# Refining an antibody Fv against a Ner DNA-binding domain

The target is a Ner winged helix-turn-helix DNA-binding domain-containing protein from Alphaproteobacteria, possibly represented here by a single domain. Its binding site spans helices and loops, where arginines and acidic residues mingle with hydrophobic ones.

Target sequence: MVLDLDRHGMIVTRLAAKGITLSQIAREIDRTRGLITSVSQGHYRSRRVEEAIAAHLDCCPPDIWPDRYDDEENT

Starting Fv: VH: QVHLEESGGGLVKPGGSLRLSCVASGFTFSDYEMSWIRQAPGKGLEWLSYISARGKVTSNADSMKGRFTISRDNARSSLYLQVHSLRVEDTAVYYCARGEIETGDIDEPFDHWGQGTLVTVSS VL: QSALTQPPSASGTPGQRVTISCSGSSSFIGRRPIHWYQQLPGTAPKLLIYSNNKRPSGVPDRFSGSRSGTSASLAISGLRSEDEADYYCAADGDIFGAVVFGTGTKVTVL

Co-folded model of the target and the binder:
């Protein structure tokens, strides 16, 4: 697991520009806000959380976290 | 041992309703999201409905909108699917399947399934 | 309607390698991880491969998955008679929590 607080800050900023908070995402997918934050920062992995963040940013999880999605075997 | 057991299937006429049940054991049911999936005779798998571990978020396939309602009772380790306005094309084996654990980073979708319960819709 | 297409059948003799493709439109499949399920005759499906190429505990390493672009592949090496089953690929759908299953492939061991 690799922490990236700069990327986390960019994710929060991009969501805020669309009027979306981590607490809102937590409610939408029935998860704790702490889990949303931890996944965004790199403390944990969660497919559901990564998908929900990416959906709000109009992209797919590998577009946000290419380091978490190893493309060597997949592309 | 993780076990899921569906029940509540049977023969029903078109326009009828059924309530399908899935009883879970061998794991902390309230930590897991759950889904219903069906398979018509001789056909492939079709996802129907999702429910989060605490039950506050649900999703249904567009083709089933308004006719299928998923719910859960965590105190009884039970998952339900209320099916309404049944049609002949709803004839299928209905499976419950365990989704991901909410609090871990293991991401094995539908790692356990029940044996299925048959719903037959016929005049 | 399935956004994931598989060949309807595949076959091999014991010991051979069989591959099964799973493909979709780029607009749907994108970079969605692909999972694979095995369904033995008369039984419920079983998770075989998840996240393109990962095996759950208890799945033999003769089952492997791979992905290239909008196409994924399941390979069965050292084919055995007990591998005769239906195989389905799957990916997350657009709706939160949804899954789209592939059209299914019947593997026959000759």
């Amino acid at each position: 697991m690799v922490l990236d607080l700069d990327r986390h800050g960019m994710i929060v900023t991009r969501l805020a520009a669309k009027g979306i908070t981590l607490s809102q995402i937590a409610r939408e997918i029935d998860r704790t806000r702490g889990l949303i934050t931890s996944v965004s920062q790199g403390h944990y992995r969660s497919r559901r959380v990564e998908e929900a963040i990416a959906a709000h940013l109009d992209c797919c999880p590998p577009d946000i976290w290419p380091d978490r999605y190893d493309d060597e075997e997949n592309t | 041992q993780v076990h899921l057991e569906e029940s509540g299937g049977g023969l029903v006429k078109p326009g009828g309703s059924l309530r399908l049940s899935c009883v879970a054991s061998g794991f902390t049911f309230s930590d897991y999201e759950m889904s219903w999936i069906r398979q018509a005779p001789g056909k492939g798998l079709e996802w129907l409905s999702y429910i989060s571990a605490r039950g506050k978020v649900t999703s249904n396939a567009d083709s089933m909108k308004g006719r299928f309602t998923i719910s859960r009772d965590n105190a009884r380790s039970s998952l339900y699917l209320q099916v309404h306005s049944l049609r002949v094309e709803d004839t299928a084996v209905y499976y419950c399947a365990r989704g991901e654990i909410e609090t871990g980073d293991i991401d094995e979708p539908f790692d356990h399934w029940g044996q299925g319960t048959l719903v037959t819709v016929s005049s | 309607q399935s956004a994931l297409t598989q060949p309807p059948s595949a076959s091999g003799t014991p010991g051979q390698r069989v591959t099964i493709s799973c493909s979709g439109s780029s607009s749907f499949i994108g970079r969605r991880p692909i999972h694979w399920y095995q369904q033995l005759p008369g039984t419920a499906p079983k998770l075989l491969i998840y996240s393109n190429n990962k095996r759950p505990s208890g799945v033999p390493d003769r089952f492997s998955g791979s992905r290239s672009g909008t196409s994924a592949s399941l390979a069965i090496s050292g084919l055995r008679s007990e591998d005769e089953a239906d195989y389905y690929c799957a990916a997350d759908g657009d709706i939160f929590g949804a899954v789209v299953f592939g059209t299914g492939t019947k593997v026959t061991v000759l």

All structures and binding changes described here are computed, and none has been confirmed by measurement. Numbering is sequential along each chain. Binder residues are labelled VH or VL, and unlabelled residues belong to the target. Each candidate is compared with the parent sequence, the best design up to that point.

## Candidate 1

This candidate has arginine in place of VH Tyr50, which grazes Arg31 and Arg48, and alanine in place of VH Asp105, which packs against Arg45. Predicted binding suffers, and the parent stays. No reliable pose emerges. An arginine beside the target's arginines may be repelled, though the alanine could also contribute.

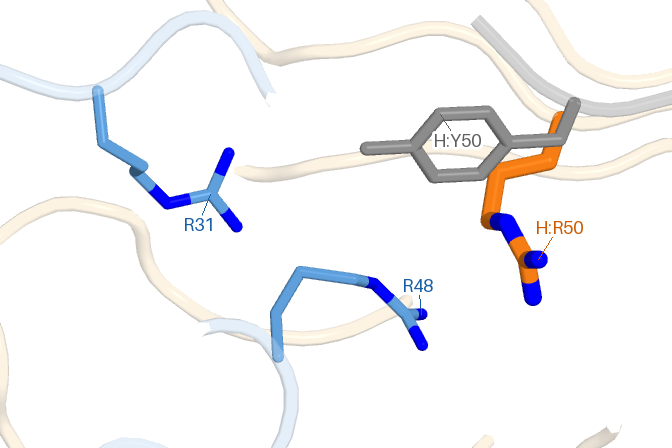
Arginine in place of VH Tyr50 near Arg31 and Arg48, with the old side chain gray, the new one orange and target residues blue. Here and below, any dashes link polar atoms that lie close in one sampled model; the description keeps to bonds found in a majority of the models.

## Candidate 2

Lysine goes in place of VH Thr103, which has no steady contact, and leucine in place of VH Asp107, which forms a salt bridge with Arg47. Interaction with the target is predicted to be favoured, and this becomes the parent sequence. The lysine brushes Leu35 and Tyr44, while the leucine packs on Arg45 and Ser46. VH Glu100 gains a hydrogen bond to the Arg48 backbone, and VL Pro33 reaches Tyr69. CDR-H3 may be seating better, but neither substitution is tested alone.

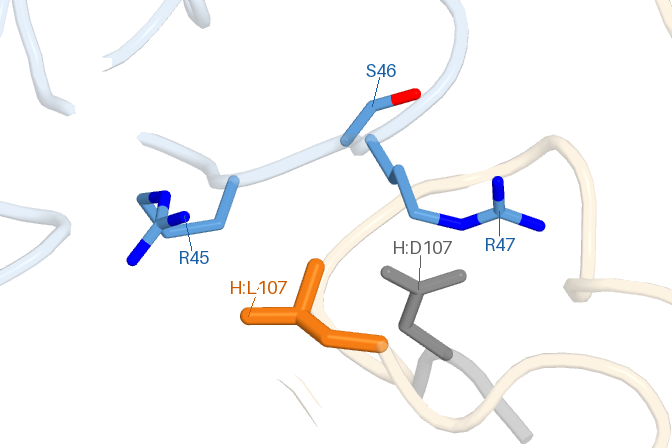
Leucine in place of VH Asp107, with Arg45, Ser46 and Arg47.

## Candidate 3

Here alanine stands in place of VL Gly93, which lightly touches Glu51. Think of this as a predicted upgrade, and it is carried forward. The alanine has no steady contact, yet VL Ile95 now packs on Glu28 and Glu51, while some VH packing on Arg48 disappears. Alanine restricts backbone freedom, so it may act indirectly by steadying CDR-L3.

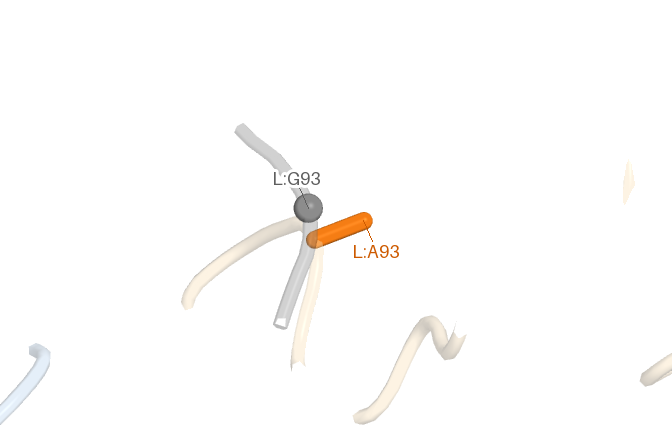
Alanine in place of VL Gly93, with no target residue close enough to draw.

## Candidate 4

Lysine goes in place of VH Glu100, which pairs with Arg31 and hydrogen-bonds to Ser46 and the backbone of Arg47 and Arg48. Isoleucine goes in place of VH Lys103, which brushes Leu35 and Tyr44. Aspartate in place of VH Pro109 and glutamine in place of VL Asp92 alter residues that respectively pack and pair with Arg47. The candidate is predicted to underperform the parent by far and is discarded. It has no dependable pose, plausibly because acids facing the target's arginines are gone.

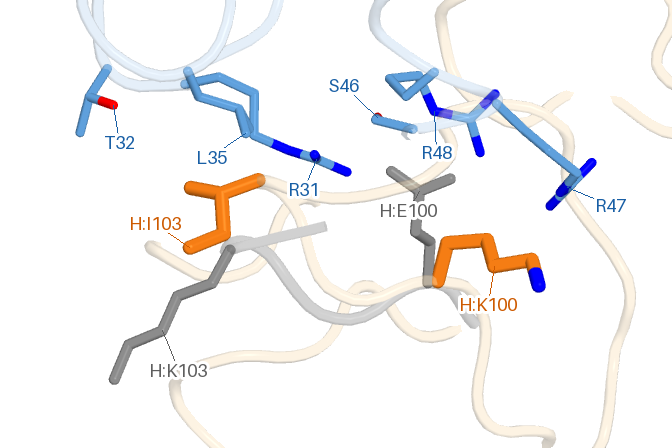
Lysine in place of VH Glu100 and isoleucine in place of VH Lys103, laid onto the parent's pose near Arg31, Leu35, Ser46, Arg47 and Arg48.

## Candidate 5

VL Pro33 packs on Tyr69. If you put leucine in place of this proline, predicted binding stays put, and the parent is retained. Leucine packs on the same tyrosine, so the hydrophobic residues seem interchangeable in this setting.

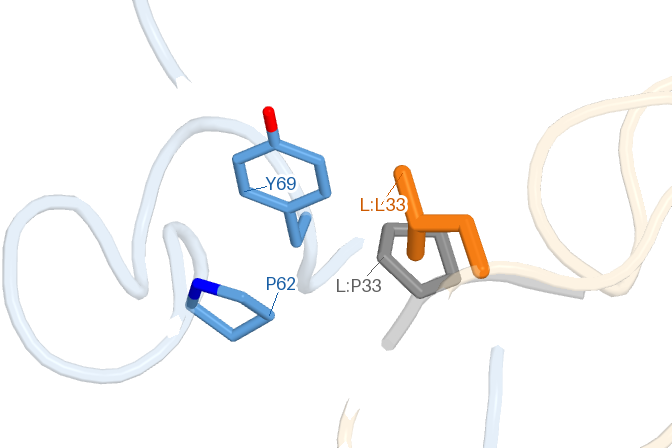
Leucine in place of VL Pro33, with Pro62 and Tyr69.

## Candidate 6

Leucine in place of VL Pro33, against Tyr69, is now joined by lysine in place of VL Arg31, which forms a salt bridge with Asp63. Predicted binding is essentially unaffected, and the parent stands. The leucine keeps Tyr69, while the lysine merely skims Asp58 and Cys60. The missing salt bridge apparently costs little here.

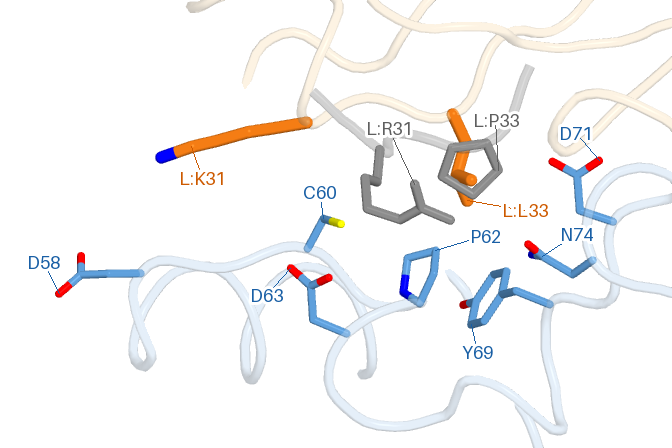
Lysine in place of VL Arg31 and leucine in place of VL Pro33, with Asp58, Cys60, Pro62, Asp63 and Tyr69.

## Candidate 7

Proline goes in place of VH Asp105, which packs on Tyr44 and bonds backbone to backbone with Arg45. Glutamine goes in place of VL Asp92, the partner of Arg47. Interaction is predicted to be strongly disfavoured, so neither is kept. Proline, which has no backbone NH to donate, only grazes Arg45. Glutamine hydrogen-bonds to Arg48 and packs on Glu51 but cannot form a salt bridge, and VH Glu100 loses its pairing with Arg31. Either substitution could be responsible.

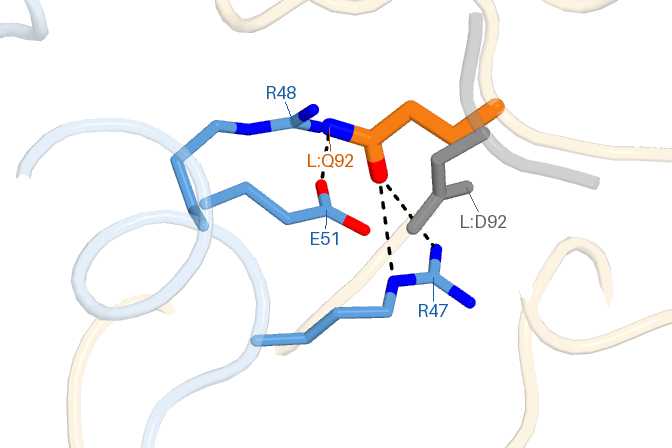
Glutamine in place of VL Asp92, with Arg47, Arg48 and Glu51.

## Candidate 8

This candidate has phenylalanine in place of VH Glu102, whose backbone bonds to Arg31, and lysine in place of VL Arg31, which pairs with Asp63. The pair amounts to a predicted upgrade and enters the parent sequence. Phenylalanine keeps the backbone bond and packs on Arg31 and Thr32. Lysine holds Asp63 and packs on Cys60 and Pro62. Added packing probably helps, although the credit cannot be divided.

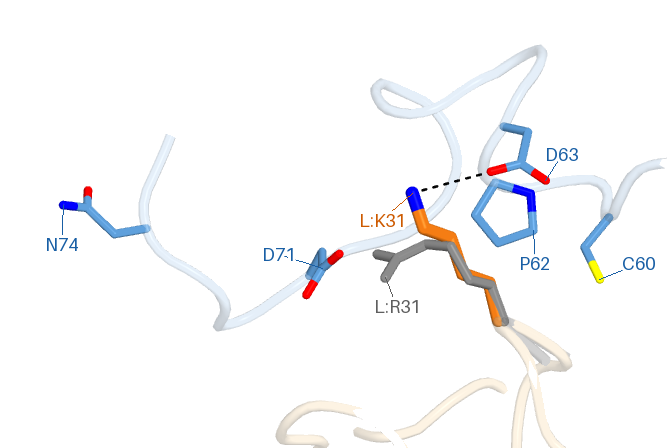
Lysine in place of VL Arg31, with Cys60, Pro62 and Asp63.

## Candidate 9

Threonine goes in place of VH Val57, which packs on Ile29 and Asp30, and arginine in place of VH Glu100, which engages Arg31 and the stretch from Ser46 to Arg48. In the prediction, this candidate falls far below the parent, which remains. No trustworthy pose is found. As with lysine earlier, a positive charge seems ill suited to this arginine-lined spot, though it is never tested alone.

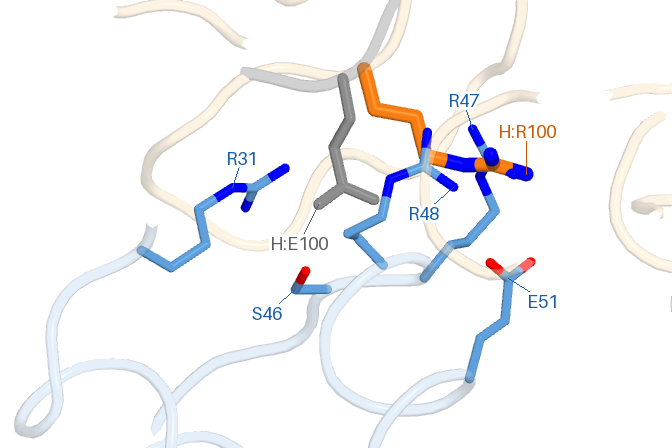
Arginine in place of VH Glu100, laid onto the parent's pose near Arg31, Ser46, Arg47 and Arg48.

## Candidate 10

Asparagine goes in place of VH Arg54, which pairs with Asp30, and tyrosine in place of VH Phe102, which lies on Arg31 and Thr32. Leucine goes in place of VL Lys31, the partner of Asp63, and aspartate in place of VL Lys54, which skims Arg68 and Asp70. If you make these substitutions, predicted binding drops sharply, and none is retained. The pose is uncertain, but removing positive charges near the target's aspartates is a plausible cause.

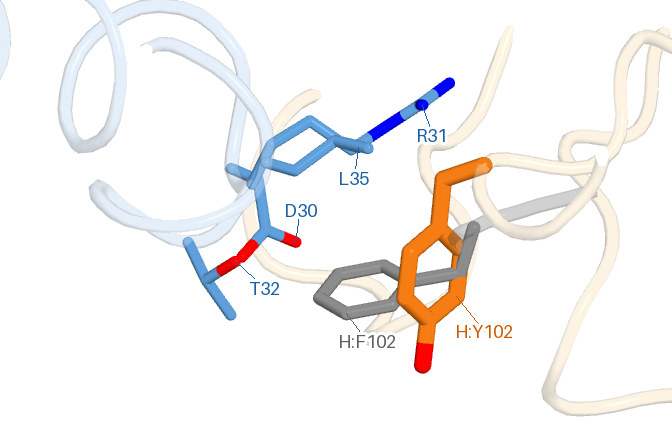
Tyrosine in place of VH Phe102, laid onto the parent's pose near Asp30, Arg31 and Thr32.

## Candidate 11

The sole substitution is valine in place of VL Asp92, which pairs with Arg47 and packs on the like-charged Glu51. Predicted binding suffers greatly, and the aspartate stays. Valine still packs on Glu51, but the salt bridge vanishes, and VH Leu107 and VH Pro109 also lose contacts with Arg47. The aspartate probably positions that arginine for CDR-H3, a benefit that outweighs repulsion from Glu51.

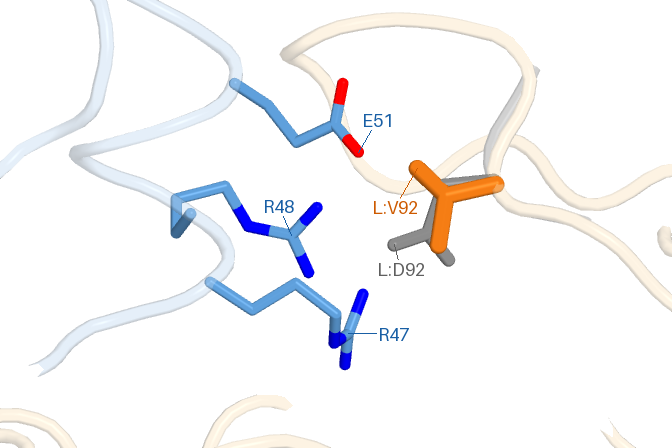
Valine in place of VL Asp92, with Arg47, Arg48 and Glu51.

## Candidate 12

Tyrosine stands in place of VL Lys31, which packs on Cys60 and Pro62 and pairs with Asp63. Interaction is predicted to be disfavoured, and the lysine remains. Tyrosine keeps only Cys60, although VL Asn53 gains a hydrogen bond to Asp71. A flexible, positive side chain may suit this acidic neighbourhood better than a neutral ring.

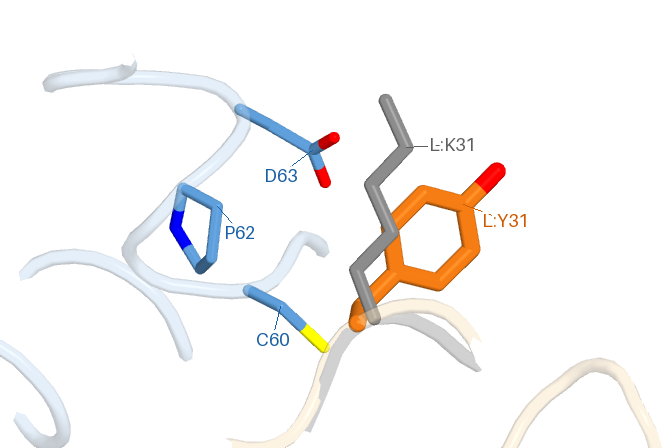
Tyrosine in place of VL Lys31, with Cys60, Pro62 and Asp63.

## Candidate 13

Aspartate goes in place of VH Glu33, which pairs with Arg31 and Arg48, and methionine in place of VH Asp105, which contacts Tyr44 and Arg45. Arginine goes in place of VL Gly30, which has no steady contact, and leucine in place of VL Pro33, against Tyr69. Think of this set as a predicted upgrade, giving a new parent sequence.

The aspartate preserves the salt bridges. Methionine keeps the backbone bond to Arg45 and packs on Met1, Tyr44 and Arg45, while the arginine brushes Cys60. Leucine now nestles among Arg47, Glu51, Pro61, Pro62 and Tyr69, and VL Lys31 releases Pro62 and Asp63. Broader packing may explain the gain, but this leucine was neutral earlier, so any benefit from it seems to depend on context.

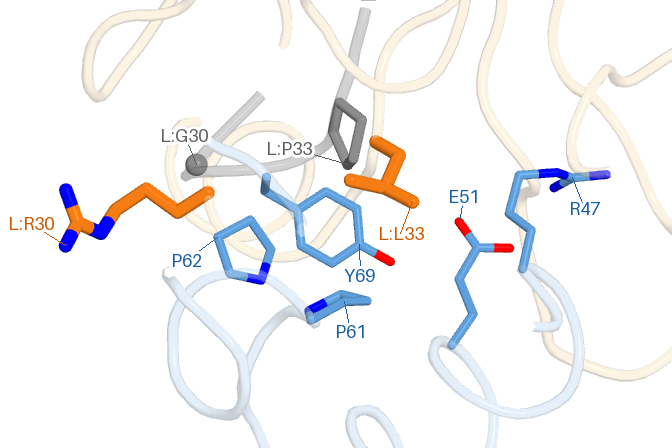
Leucine in place of VL Pro33 and arginine in place of VL Gly30, with Arg47, Glu51, Pro61, Pro62 and Tyr69.

## Candidate 14

Tryptophan goes in place of VH Asp33, which pairs with Arg31 and Arg48, and lysine in place of VL Asp92, which pairs with Arg47. The candidate is predicted to trail the parent by far and is set aside. No credible pose forms. Both substitutions remove acids from the arginine cluster, and added bulk or positive charge probably compounds the loss.

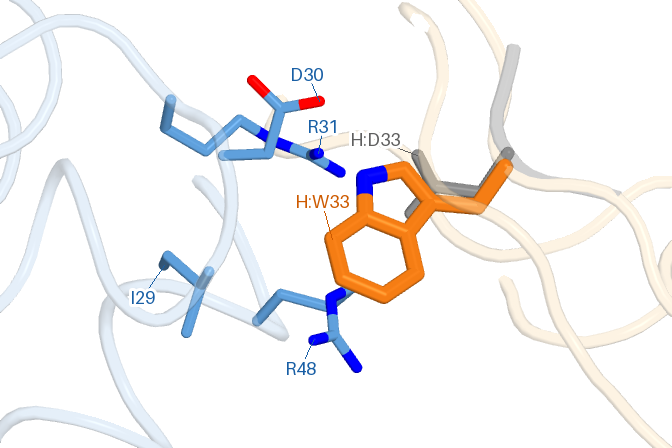
Tryptophan in place of VH Asp33, laid onto the parent's pose near Asp30, Arg31 and Arg48.

## Candidate 15

Glycine goes in place of VH Asp33, the partner of Arg31 and Arg48, and alanine in place of VH Val57, against Asp30. Threonine goes in place of VL Leu33, in the hollow beside Tyr69, and leucine in place of VL Asn53, which hydrogen-bonds to Asp71 and Asn74. With these substitutions, predicted binding goes down steeply, and the parent stands. The pose is unreliable, perhaps because charge pairing, packing and hydrogen bonding all weaken together.

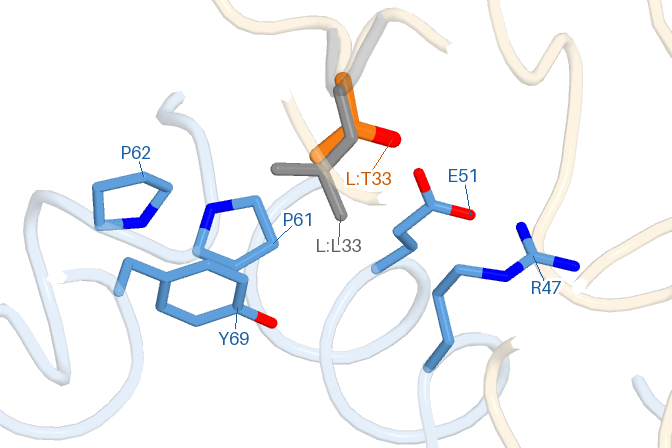
Threonine in place of VL Leu33, laid onto the parent's pose near Arg47, Glu51, Pro61, Pro62 and Tyr69.

## Candidate 16

This candidate has leucine in place of VH Phe102, on Arg31 and Thr32, and tyrosine in place of VL Leu33, in the hollow beside Tyr69. Predicted binding suffers badly, and neither is adopted. The leucine packs on Arg31 but loses Thr32 and the backbone bond. The tyrosine hydrogen-bonds to Arg45, Glu50 and Tyr69 but gives up Glu51, Pro61 and Pro62. The new polar contacts apparently cannot repay the lost fit.

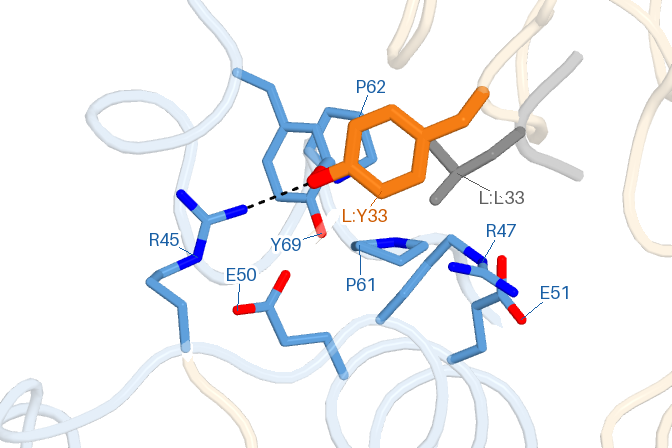
Tyrosine in place of VL Leu33, with Arg45, Arg47, Glu50, Glu51, Pro61, Pro62 and Tyr69.

## Candidate 17

Tyrosine goes in place of VH Phe102, on Arg31 and Thr32, and glycine in place of VL Arg30, which brushes Cys60. Interaction is predicted to be disfavoured, leaving the parent unchanged. Tyrosine reproduces the phenylalanine's contacts, and glycine has no steady ones. VL Lys31 regains Asp63, but VH Arg54 loses its salt bridge with Asp30, and VL Leu33 loses Arg47 and Glu51. The contacts do not reveal which substitution causes these shifts.

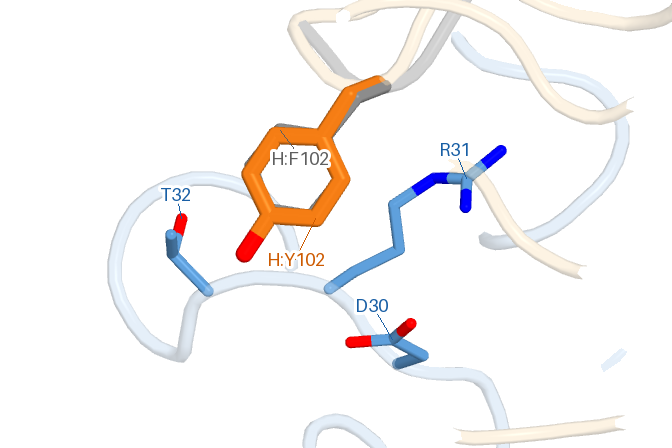
Tyrosine in place of VH Phe102, with Asp30, Arg31 and Thr32.

## Candidate 18

Leucine goes in place of VH Val57, against Asp30; of VL Lys31, which skims Asp58 through Cys60; and of VL Gly97, which grazes Arg48. Phenylalanine goes in place of VL Ile95, which packs on Glu28, Ile29 and Ala52 and bonds to Arg48 through its backbone. Together these make a large predicted downgrade and are dropped. The leucines touch the target, but phenylalanine has no steady contact, and VL Phe96 loses Glu28. The bulkier residues may displace CDR-L3.

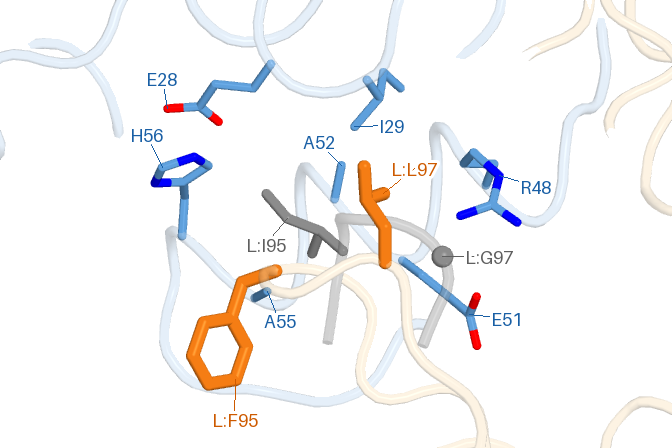
Phenylalanine in place of VL Ile95 and leucine in place of VL Gly97, with Glu28, Ile29, Arg48 and Ala52.

## The resulting design

Candidate 13 is the best overall, with a confidently modelled interface and far better predicted binding than the starting Fv. It accumulates the substitutions of candidates 2, 3, 8 and 13.

Final Fv: VH: QVHLEESGGGLVKPGGSLRLSCVASGFTFSDYDMSWIRQAPGKGLEWLSYISARGKVTSNADSMKGRFTISRDNARSSLYLQVHSLRVEDTAVYYCARGEIFKGMILEPFDHWGQGTLVTVSS VL: QSALTQPPSASGTPGQRVTISCSGSSSFIRKRLIHWYQQLPGTAPKLLIYSNNKRPSGVPDRFSGSRSGTSASLAISGLRSEDEADYYCAADADIFGAVVFGTGTKVTVL

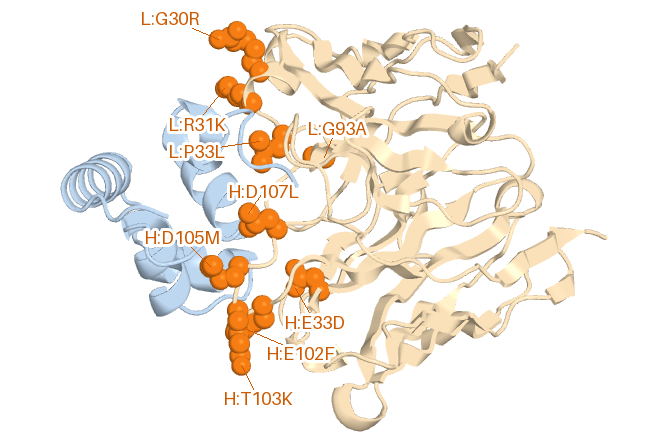
The whole final complex, with the target pale blue, the binder pale orange and side chains that differ from the start as orange spheres.

The predictions favour acids facing the target's arginines: VH Asp33 against Arg31 and Arg48, VH Glu100 against Arg31, and VL Asp92 against Arg47. The last has the firmest support because it is replaced on its own. Nearby, VH Ser52 and VH Arg54 offer Asp30 a hydrogen bond and a positive charge, while VL Asn53 and VL Lys54 supply polar contacts to the target's tail.

Around these charges, the favoured design uses hydrophobic packing: VH Phe102 on Arg31 and Thr32, VH Met105 and VH Leu107 along Arg45, VL Leu33 beside Pro61, Pro62 and Tyr69, and VL Ile95 on Ile29 and Ala52. Alanine is preferred to glycine at VL position 93.

The predictions argue against neutralising or reversing the arginine-facing acids, and against tyrosine at VL position 31. More tentatively, since these come with other substitutions, they disfavour proline at VH position 105 and aromatic rings at VL positions 33 and 95.